# Reshaping a nanobody's interface with a DUF6624 protein

The target was a DUF6624 domain-containing protein from Actinomycetes, or possibly one domain of it.

Target sequence: MGEEPADQGTEPSDLAYLIDRVRVGEKRPQLYGTQYHAPDGALVPRPIEDREHLDERRAQVGLEPHADYDRSMHELHG

Starting nanobody (VHH): QVQLQESGGGLVQAGGSLRLSCAASGNTFNLNVMGWYRQAPGKEREFVAAIDNDGVAAYADSVKGRFTISRDNAKNTVYLQMNSLKPEDTAVYYCASVNPRYWGQGTQVTVSS

The two are predicted to dock like this:
Amino acid sequence: MGEEPADQGTEPSDLAYLIDRVRVGEKRPQLYGTQYHAPDGALVPRPIEDREHLDERRAQVGLEPHADYDRSMHELHG
Amino acid sequence: QVQLQESGGGLVQAGGSLRLSCAASGNTFNLNVMGWYRQAPGKEREFVAAIDNDGVAAYADSVKGRFTISRDNAKNTVYLQMNSLKPEDTAVYYCASVNPRYWGQGTQVTVSS
């Protein structure tokens, strides 16, 4: 949910979170599906670029399939 | 294979500026997120800045507002403009790709007071 404290994006997965946070802040679709919001009370990812290749991009930086992450997010914040 | 070659390092006085370049050569077809890292003597390598193919940039807190990362995709080159340099910026600066993972050889930046 939150950012890694004090860790500086050395690992590929950490960089994925940093990039998505910046993209969302610039109102761009995210690349890795790491940023979520709850506009109507339901937790959903913010817009994602090219969802057809999302899991390929995630795998390249060491992230689990997005469906698994989404399930974890709902369990943690539901 | 991809090779990354940094250049532009050197000795500069505090408050000064340097511009680093990182030229990528070889099979660069799928390089996407590129970044700069640095390592001071006796310390772990730390993240400095990263940029994706759309030009979206992220920075470590210690360099925000002073450093600017940019890229020229036609030249397969990434740049780091470093302004308002401080002695604590002294380090070997490494260019890196994120996926696939490649590292350059590093370029020394020394900031004297």

Every structure and outcome here was computed, not measured. Numbering runs sequentially along each chain rather than by an antibody scheme, and residues belong to the nanobody unless identified as the target's.

The site was largely helical. In the starting model, framework Phe47, CDR2 Ala50 and Ala58, and CDR3 Val98 covered a hydrophobic patch around target Leu15 and Leu18. In CDR2, Asp52 and Asp54 both formed salt bridges with target Arg23, while Val56 lay against target Val22, Arg23 and Arg28. Elsewhere, Tyr37 met target Thr10, Arg101 met target Pro12, and Asn99 hydrogen-bonded to target Gln60.

## 1. Pro100→Leu

With Pro100→Leu engineered into CDR3, the target was predicted to find the nanobody a tighter partner, and this design became the current lead. Proline had made no consistent contact, whereas leucine rested on target Pro12. Val98 traded target Pro12 for target Val61, and Asn99 lost its hydrogen bond. The new nonpolar contact, or a less constrained backbone, may have outweighed that loss.

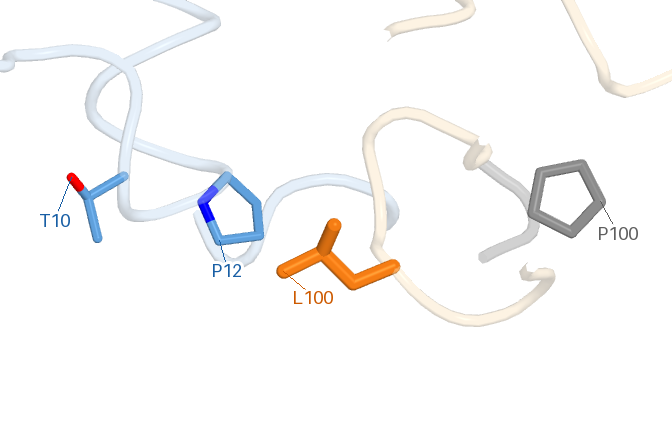
Pro100→Leu near target Thr10 and Pro12, with the old binder laid onto the new pose, the old side chain gray, the new one orange and target residues blue. Each close-up shows one of several predicted models, with close polar atoms joined by dashes; the text counts only contacts that most of the models share.

## 2. Val56→Ala, Tyr59→Gln and Val98→Leu

The predicted binding outlook for Val56→Ala, Tyr59→Gln and Val98→Leu was strongly negative. No reliable complex emerged. In the current lead, Val56 had lain beside target Arg23, Val98 had touched target Leu15 and Val61, and Tyr59 had grazed target Leu18. Shrinking one valine while enlarging the other plausibly spoiled the fit, though no substitution could be blamed individually.

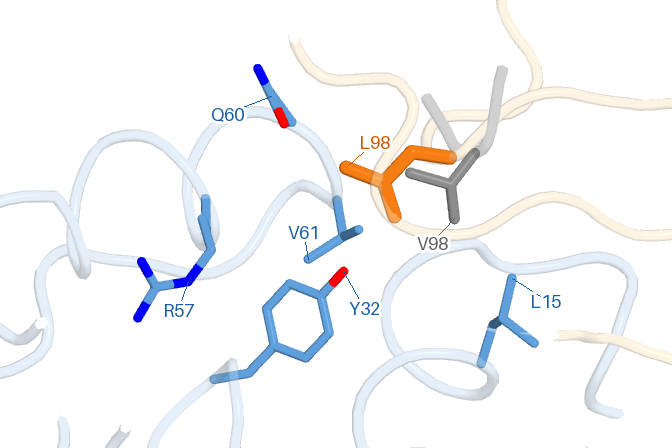
Val98→Leu with target Leu15, Tyr32, Arg57, Gln60 and Val61.

## 3. Phe29→Ser, Asn32→Ile and Asn99→Ser

The binder bearing Phe29→Ser, Asn32→Ile and Asn99→Ser was predicted to stick better than the current lead, and replaced it. In CDR1, position 29 had no lasting contact before or after, while Ile32 newly brushed target Leu31. Ser99 leaned on target Gln60 just as asparagine had. These small differences did not explain the gain.

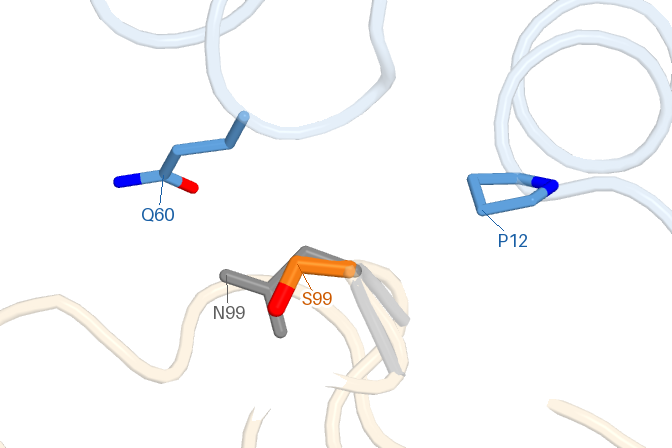
Asn99→Ser beside target Pro12 and Gln60.

## 4. Ala58→Gly and Val98→Ser

With Ala58→Gly and Val98→Ser built in, the target was expected to find a looser partner. Gly58 only skimmed target Leu18, where alanine had packed, and Ser98 kept just a faint touch on target Leu15 and Val61. New contacts elsewhere, including Val33 and Asp52 against target Ile19, did not compensate. Both substitutions removed carbon from a hydrophobic interface, probably leaving it less well filled.

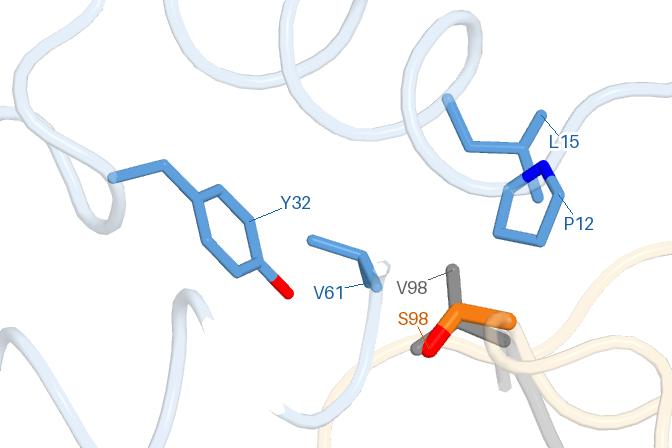
Val98→Ser among target Pro12, Leu15, Tyr32 and Val61.

## 5. Asn30→Val and Val98→Thr

For Asn30→Val with Val98→Thr, the computed binding outlook was sharply negative. Position 30 lost a marginal contact with target Glu56, while Thr98 kept target Leu15 but no longer packed against target Val61. Threonine resembles valine with a hydroxyl replacing one methyl, so a polar group in nonpolar surroundings was a plausible cost. Val30 may also have contributed.

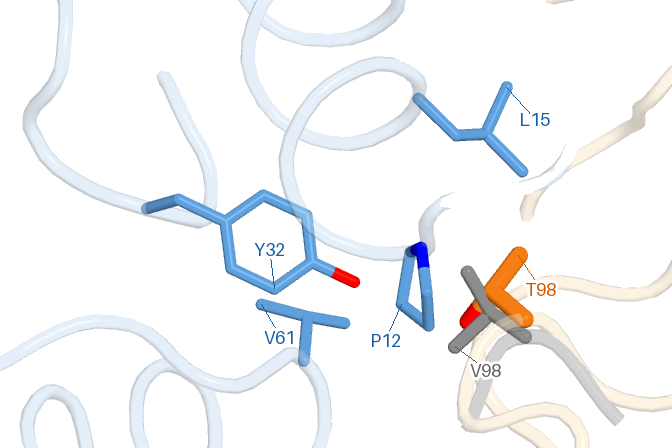
Val98→Thr with target Pro12, Leu15, Tyr32 and Val61.

## 6. Asp52→Tyr

The binder carrying Asp52→Tyr was predicted to hold the target far less well than the current lead. Aspartate had paired with target Arg23 and touched target Leu31, whereas the tyrosine design could not be placed with confidence. This lone substitution showed that position 52 mattered, probably through the lost charge, the added bulk or both.

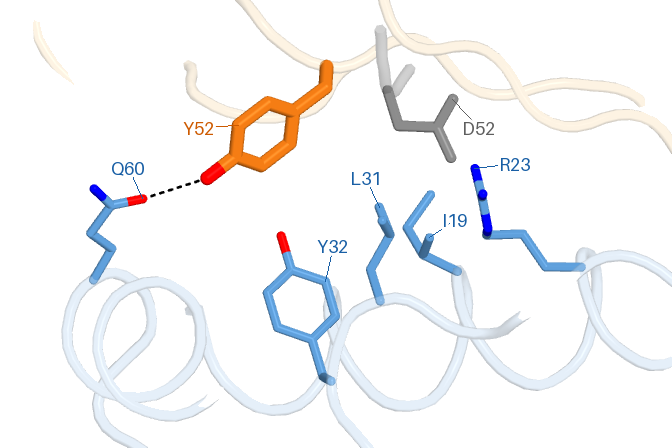
Asp52→Tyr with target Ile19, Arg23, Leu31, Tyr32 and Gln60.

## 7. Asn30→Lys and Ser99→Ala

Introducing Asn30→Lys and Ser99→Ala was predicted to give the target a looser partner. Lys30 turned a glancing contact with target Glu56 into a salt bridge, and Val33 gained target Tyr32, but Ala99 scarcely reached target Gln60, where serine had rested. Salt bridges at an interface's edge often earn little because water already satisfies both charges, so this one may not have repaid the loss of serine.

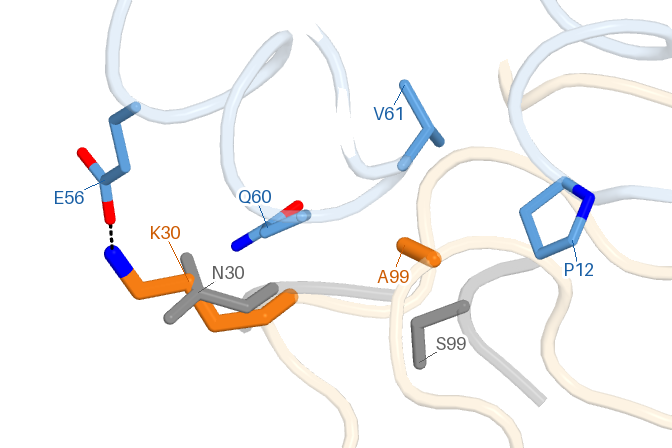
Ser99→Ala and Asn30→Lys with target Pro12, Glu56, Gln60 and Val61.

## 8. Ala50→Val, Asp52→Trp and Val56→Tyr

The modelled binding outlook for Ala50→Val, Asp52→Trp and Val56→Tyr was very poor beside the current lead. The design found no convincing orientation. The original residues had sat against target Leu15, Arg23 and their neighbors, and every replacement was larger. Crowding across CDR2, together with removal of a salt bridge, was a reasonable explanation.

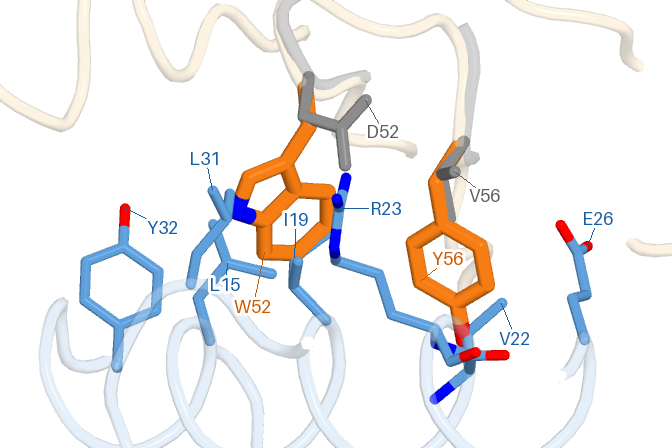
Val56→Tyr and Asp52→Trp, laid onto the earlier design's pose, near target Ile19, Val22, Arg23 and Leu31.

## 9. Asn53→Ser

The binder bearing Asn53→Ser was expected to stick about as well as the current lead, which was retained. Neither side chain consistently touched the target. Although position 53 lay between two salt-bridging aspartates, neighbors in a loop can point in quite different directions.

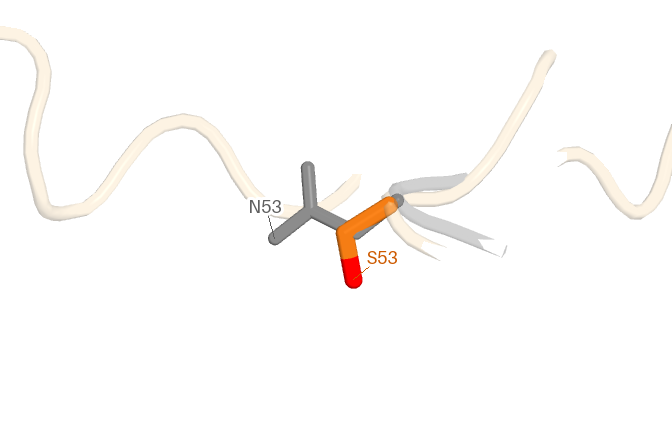
Asn53→Ser, with no target residue close enough to draw.

## 10. Asn30→Ile, Asp54→Asn and Ser99→Lys

With Asn30→Ile, Asp54→Asn and Ser99→Lys installed, the target was predicted to find a much looser partner. No trustworthy binding arrangement resulted. Asn54 removed a charge that had paired with target Arg23, and Lys99 put a long cation where serine had met target Gln60. Either might have hurt, as might replacing the lightly engaged Asn30.

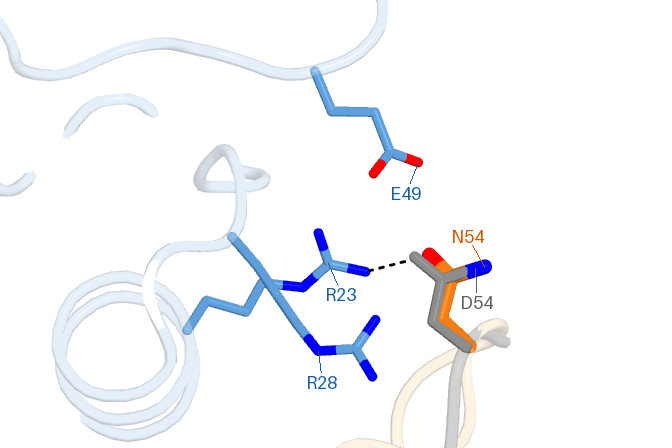
Asp54→Asn with target Arg23, Arg28 and Glu49.

## 11. Asp54→Tyr and Ala57→Val

Asp54→Tyr with Ala57→Val had a strongly negative predicted binding outlook. Tyr54 lay against target Arg23 and Glu49 without the salt bridge, and position 57 still only grazed target Val22. Asp52 also lost target Leu31, and Val56 lost target Arg28. Asp54 had been near the like charge of target Glu49, but relieving that repulsion apparently counted for less than the contacts surrendered.

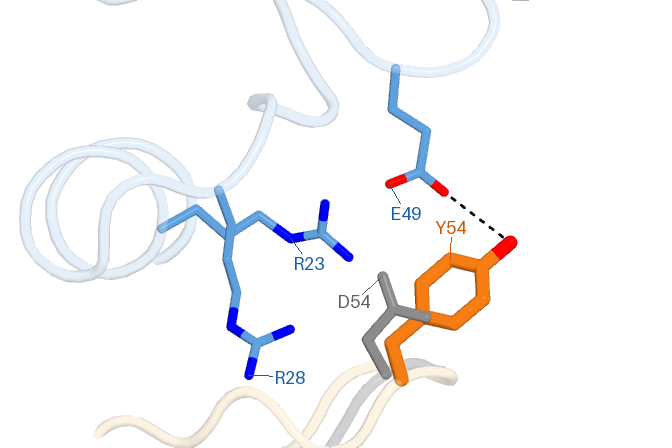
Asp54→Tyr beside target Arg23, Arg28 and Glu49.

## 12. Val33→Pro, Ala57→Thr and Val98→Pro

The binder bearing Val33→Pro, Ala57→Thr and Val98→Pro was modelled as sticking far worse than the current lead. Pro33 reached target Ile19, Pro98 retained valine's partners, and Thr57 remained peripheral. However, the nanobody shifted, separating Asp52 from target Leu31 and Ala58 from target Leu18. Proline restricts the backbone and removes its amide hydrogen, so the loops may have been distorted.

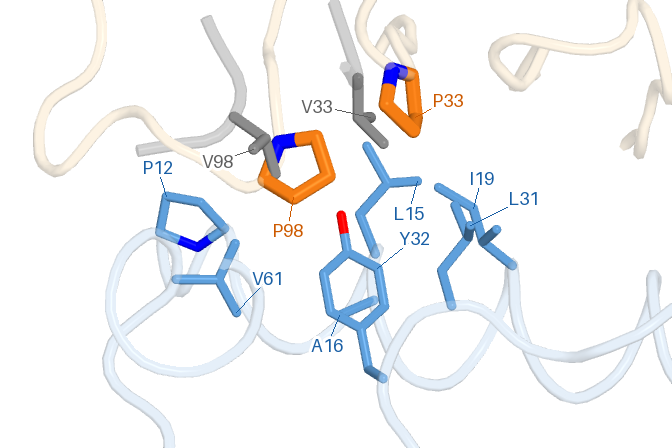
Val98→Pro and Val33→Pro near target Leu15, Ile19, Leu31, Tyr32 and Val61.

## 13. Asn30→His, Val33→Tyr and Asp52→Trp

Engineering in Asn30→His, Val33→Tyr and Asp52→Trp was expected to make a far looser partner for the target. The complex could not be modelled reliably. Val33 and Asp52 had both bordered target Leu31, so large rings there may have competed for space. As in designs 6 and 8, an aromatic residue at 52 also removed a charge facing target Arg23.

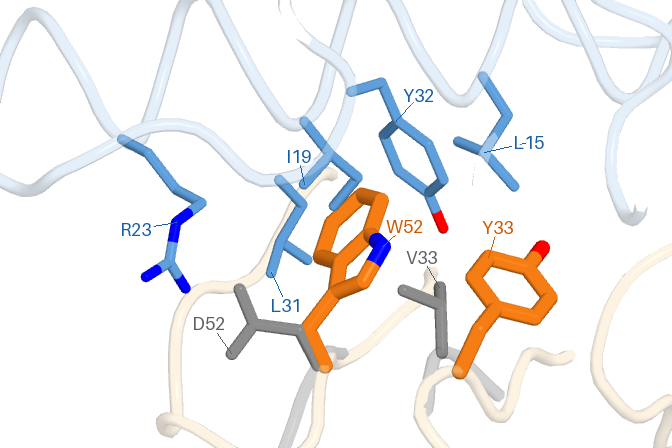
Asp52→Trp and Val33→Tyr, laid onto the earlier design's pose, near target Ile19, Arg23, Leu31 and Tyr32.

## 14. Ala58→Val and Leu100→Gln

The computed binding outlook for Ala58→Val with Leu100→Gln was positive, making this design the current lead. Val58 kept target Leu18 and added target Ile19, which Val33 now met too. Gln100 preserved leucine's contact with target Pro12 while hydrogen-bonding to the backbone of target Thr10. Fuller hydrophobic coverage and the new polar bond could each have helped, but their shares were not separated.

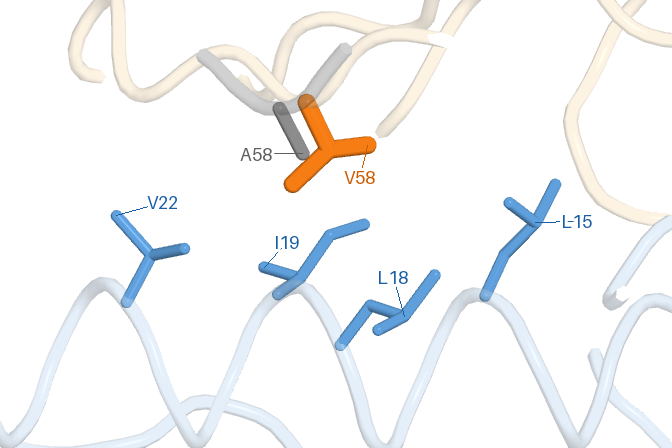
Ala58→Val with target Leu15, Leu18, Ile19 and Val22.

## 15. Asn30→Ser and Gln100→Arg

The binder carrying Asn30→Ser and Gln100→Arg was predicted to hold on about as well as the current lead, and was not adopted. Ser30 remained marginal, brushing target Gln60. Arg100 stayed against target Pro12 and exchanged the backbone hydrogen bond for a salt bridge with target Glu11, apparently an even trade.

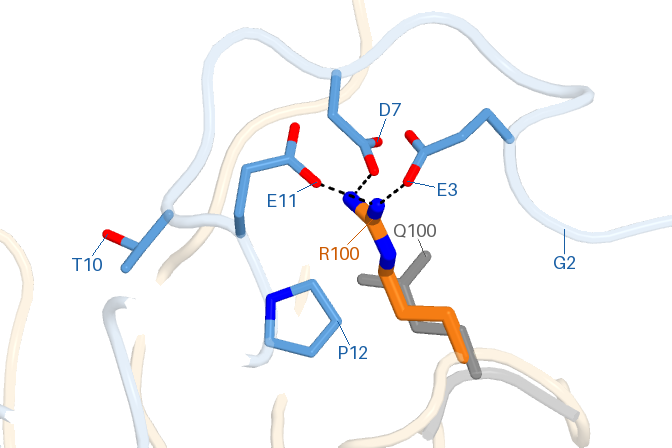
Gln100→Arg near target Asp7, Thr10, Glu11 and Pro12.

## 16. Asn30→His and Asp52→Gln

With Asn30→His and Asp52→Gln in place, the target was predicted to find a looser partner. Gln52 touched target Ile19 and Leu31 but offered target Arg23 a hydrogen bond instead of a salt bridge. Val56 lost target Val22 and Arg23, although Val58 picked up the former, and His30 made no persistent contact. A neutral amide seemed an incomplete substitute for aspartate, though histidine's role was unresolved.

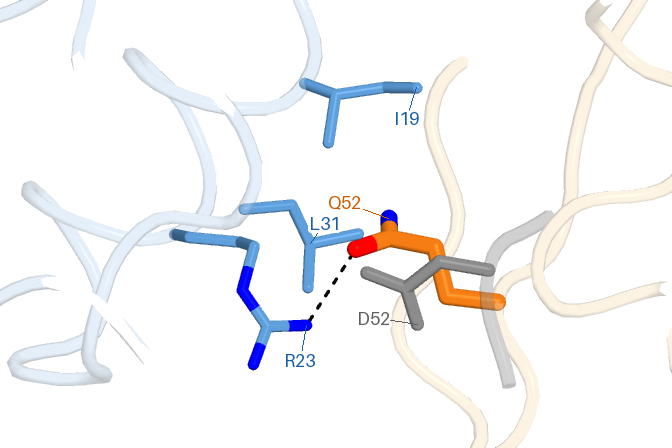
Asp52→Gln beside target Ile19, Arg23 and Leu31.

## 17. Val56→Trp and Ala57→Gln

For Val56→Trp with Ala57→Gln, the predicted binding outlook was heavily negative. No credible docking emerged. Val56 had nestled among target Val22, Arg23 and Arg28, with Ala57 hardly involved. Tryptophan may have been too large there. Designs 2 and 8 also fitted a preference for a medium-sized residue, but position 56 was never changed alone.

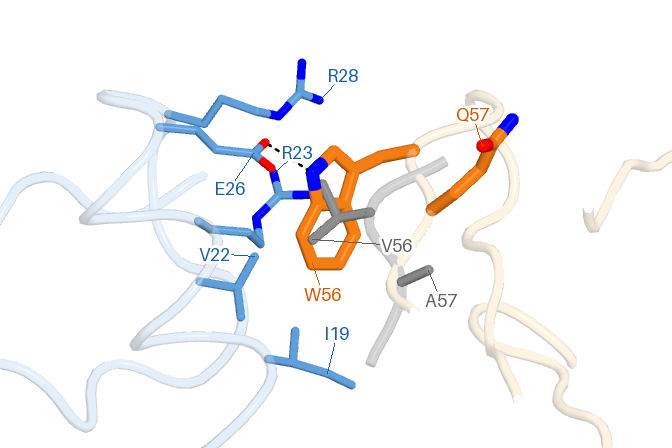
Val56→Trp and Ala57→Gln with target Ile19, Val22, Arg23, Glu26 and Arg28.

## 18. Val98→Phe

The binder bearing Val98→Phe was predicted to stick far worse than the current lead. Phenylalanine kept target Leu15 and Val61 and added target Ala16, Ile19 and Tyr32, so the contacts alone did not explain the drop. The ring may have strained a space suited to valine: touching more residues need not mean fitting them better.

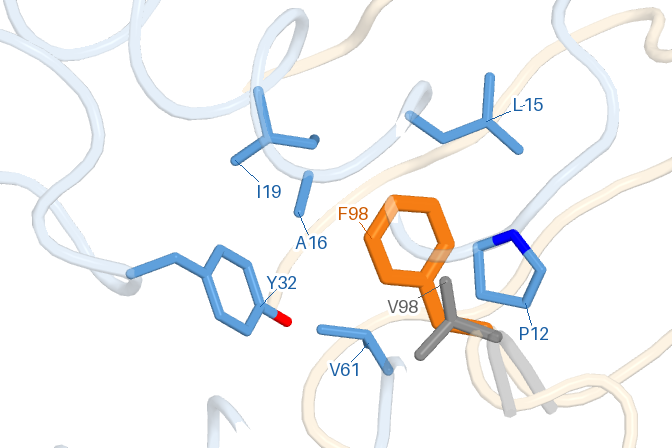
Val98→Phe among target Leu15, Ala16, Ile19, Tyr32 and Val61.

## 19. Ala57→Thr and Gln100→Arg

With Ala57→Thr and Gln100→Arg engineered in, the target was expected to find an essentially unchanged partner, and the current lead stood. Thr57 gave up a faint contact with target Val22. Arg100 retained the interactions with target Thr10 and Pro12 and added a salt bridge to target Glu11. As in design 15, that charge pair brought no evident benefit, perhaps because water competed for it.

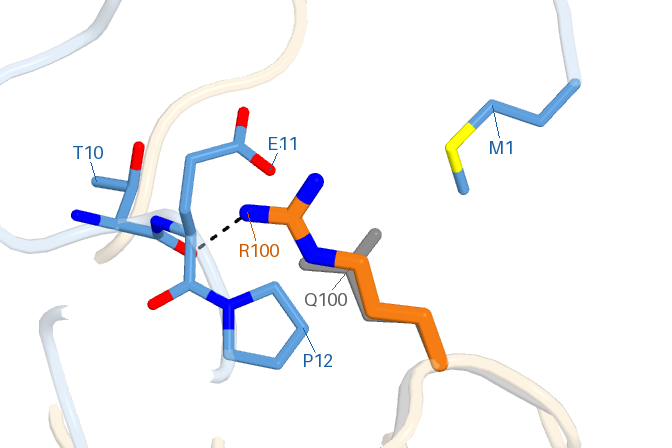
Gln100→Arg with target Met1, Thr10, Glu11 and Pro12.

## The resulting nanobody

Design 14 was the best overall, with predicted binding far better than the start.

Its sequence: QVQLQESGGGLVQAGGSLRLSCAASGNTSNLIVMGWYRQAPGKEREFVAAIDNDGVAVYADSVKGRFTISRDNAKNTVYLQMNSLKPEDTAVYYCASVSQRYWGQGTQVTVSS

It carried Phe29→Ser, Asn32→Ile, Ala58→Val, Asn99→Ser and Pro100→Gln, the last by way of leucine. Its confidently modelled interface also involved the framework, with Phe47 against target Thr10 and Leu15, and Asp61 making a backbone hydrogen bond with target Asp7 despite their like charges.

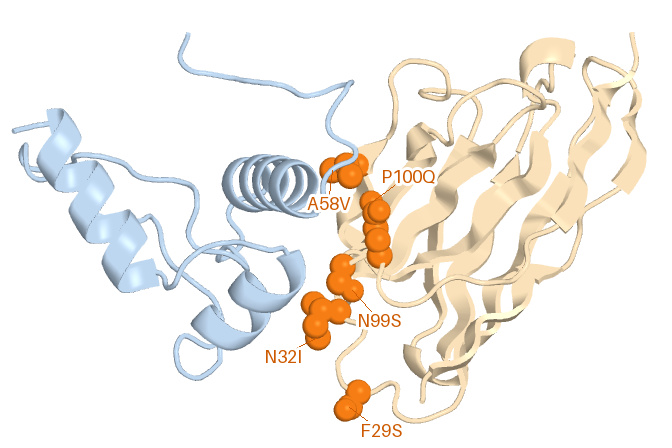
The whole final complex, with the target pale blue, the binder pale orange and side chains that differ from the start as orange spheres.

## What this target wants from a binder

The predictions favored aspartates at 52 and 54 facing target Arg23, supported by compact hydrophobic residues: Val56 beside target Val22 and Arg23, Val58 on target Leu18 and Ile19, Val33 on target Ile19, and Val98 against target Leu15 and Val61. At 100, they favored a side chain able to cover target Pro12 and make a polar contact, with glutamine and arginine faring similarly.

They disfavored designs that removed either aspartate, placed aromatic rings at 52, 54, 56 or 98, or trimmed the hydrophobic contacts. Every design replacing Val98 fared worse, whether with a larger, polar or backbone-constraining residue. Because most substitutions came in groups, the firmest warnings were against tyrosine at 52 and phenylalanine at 98, each tested alone.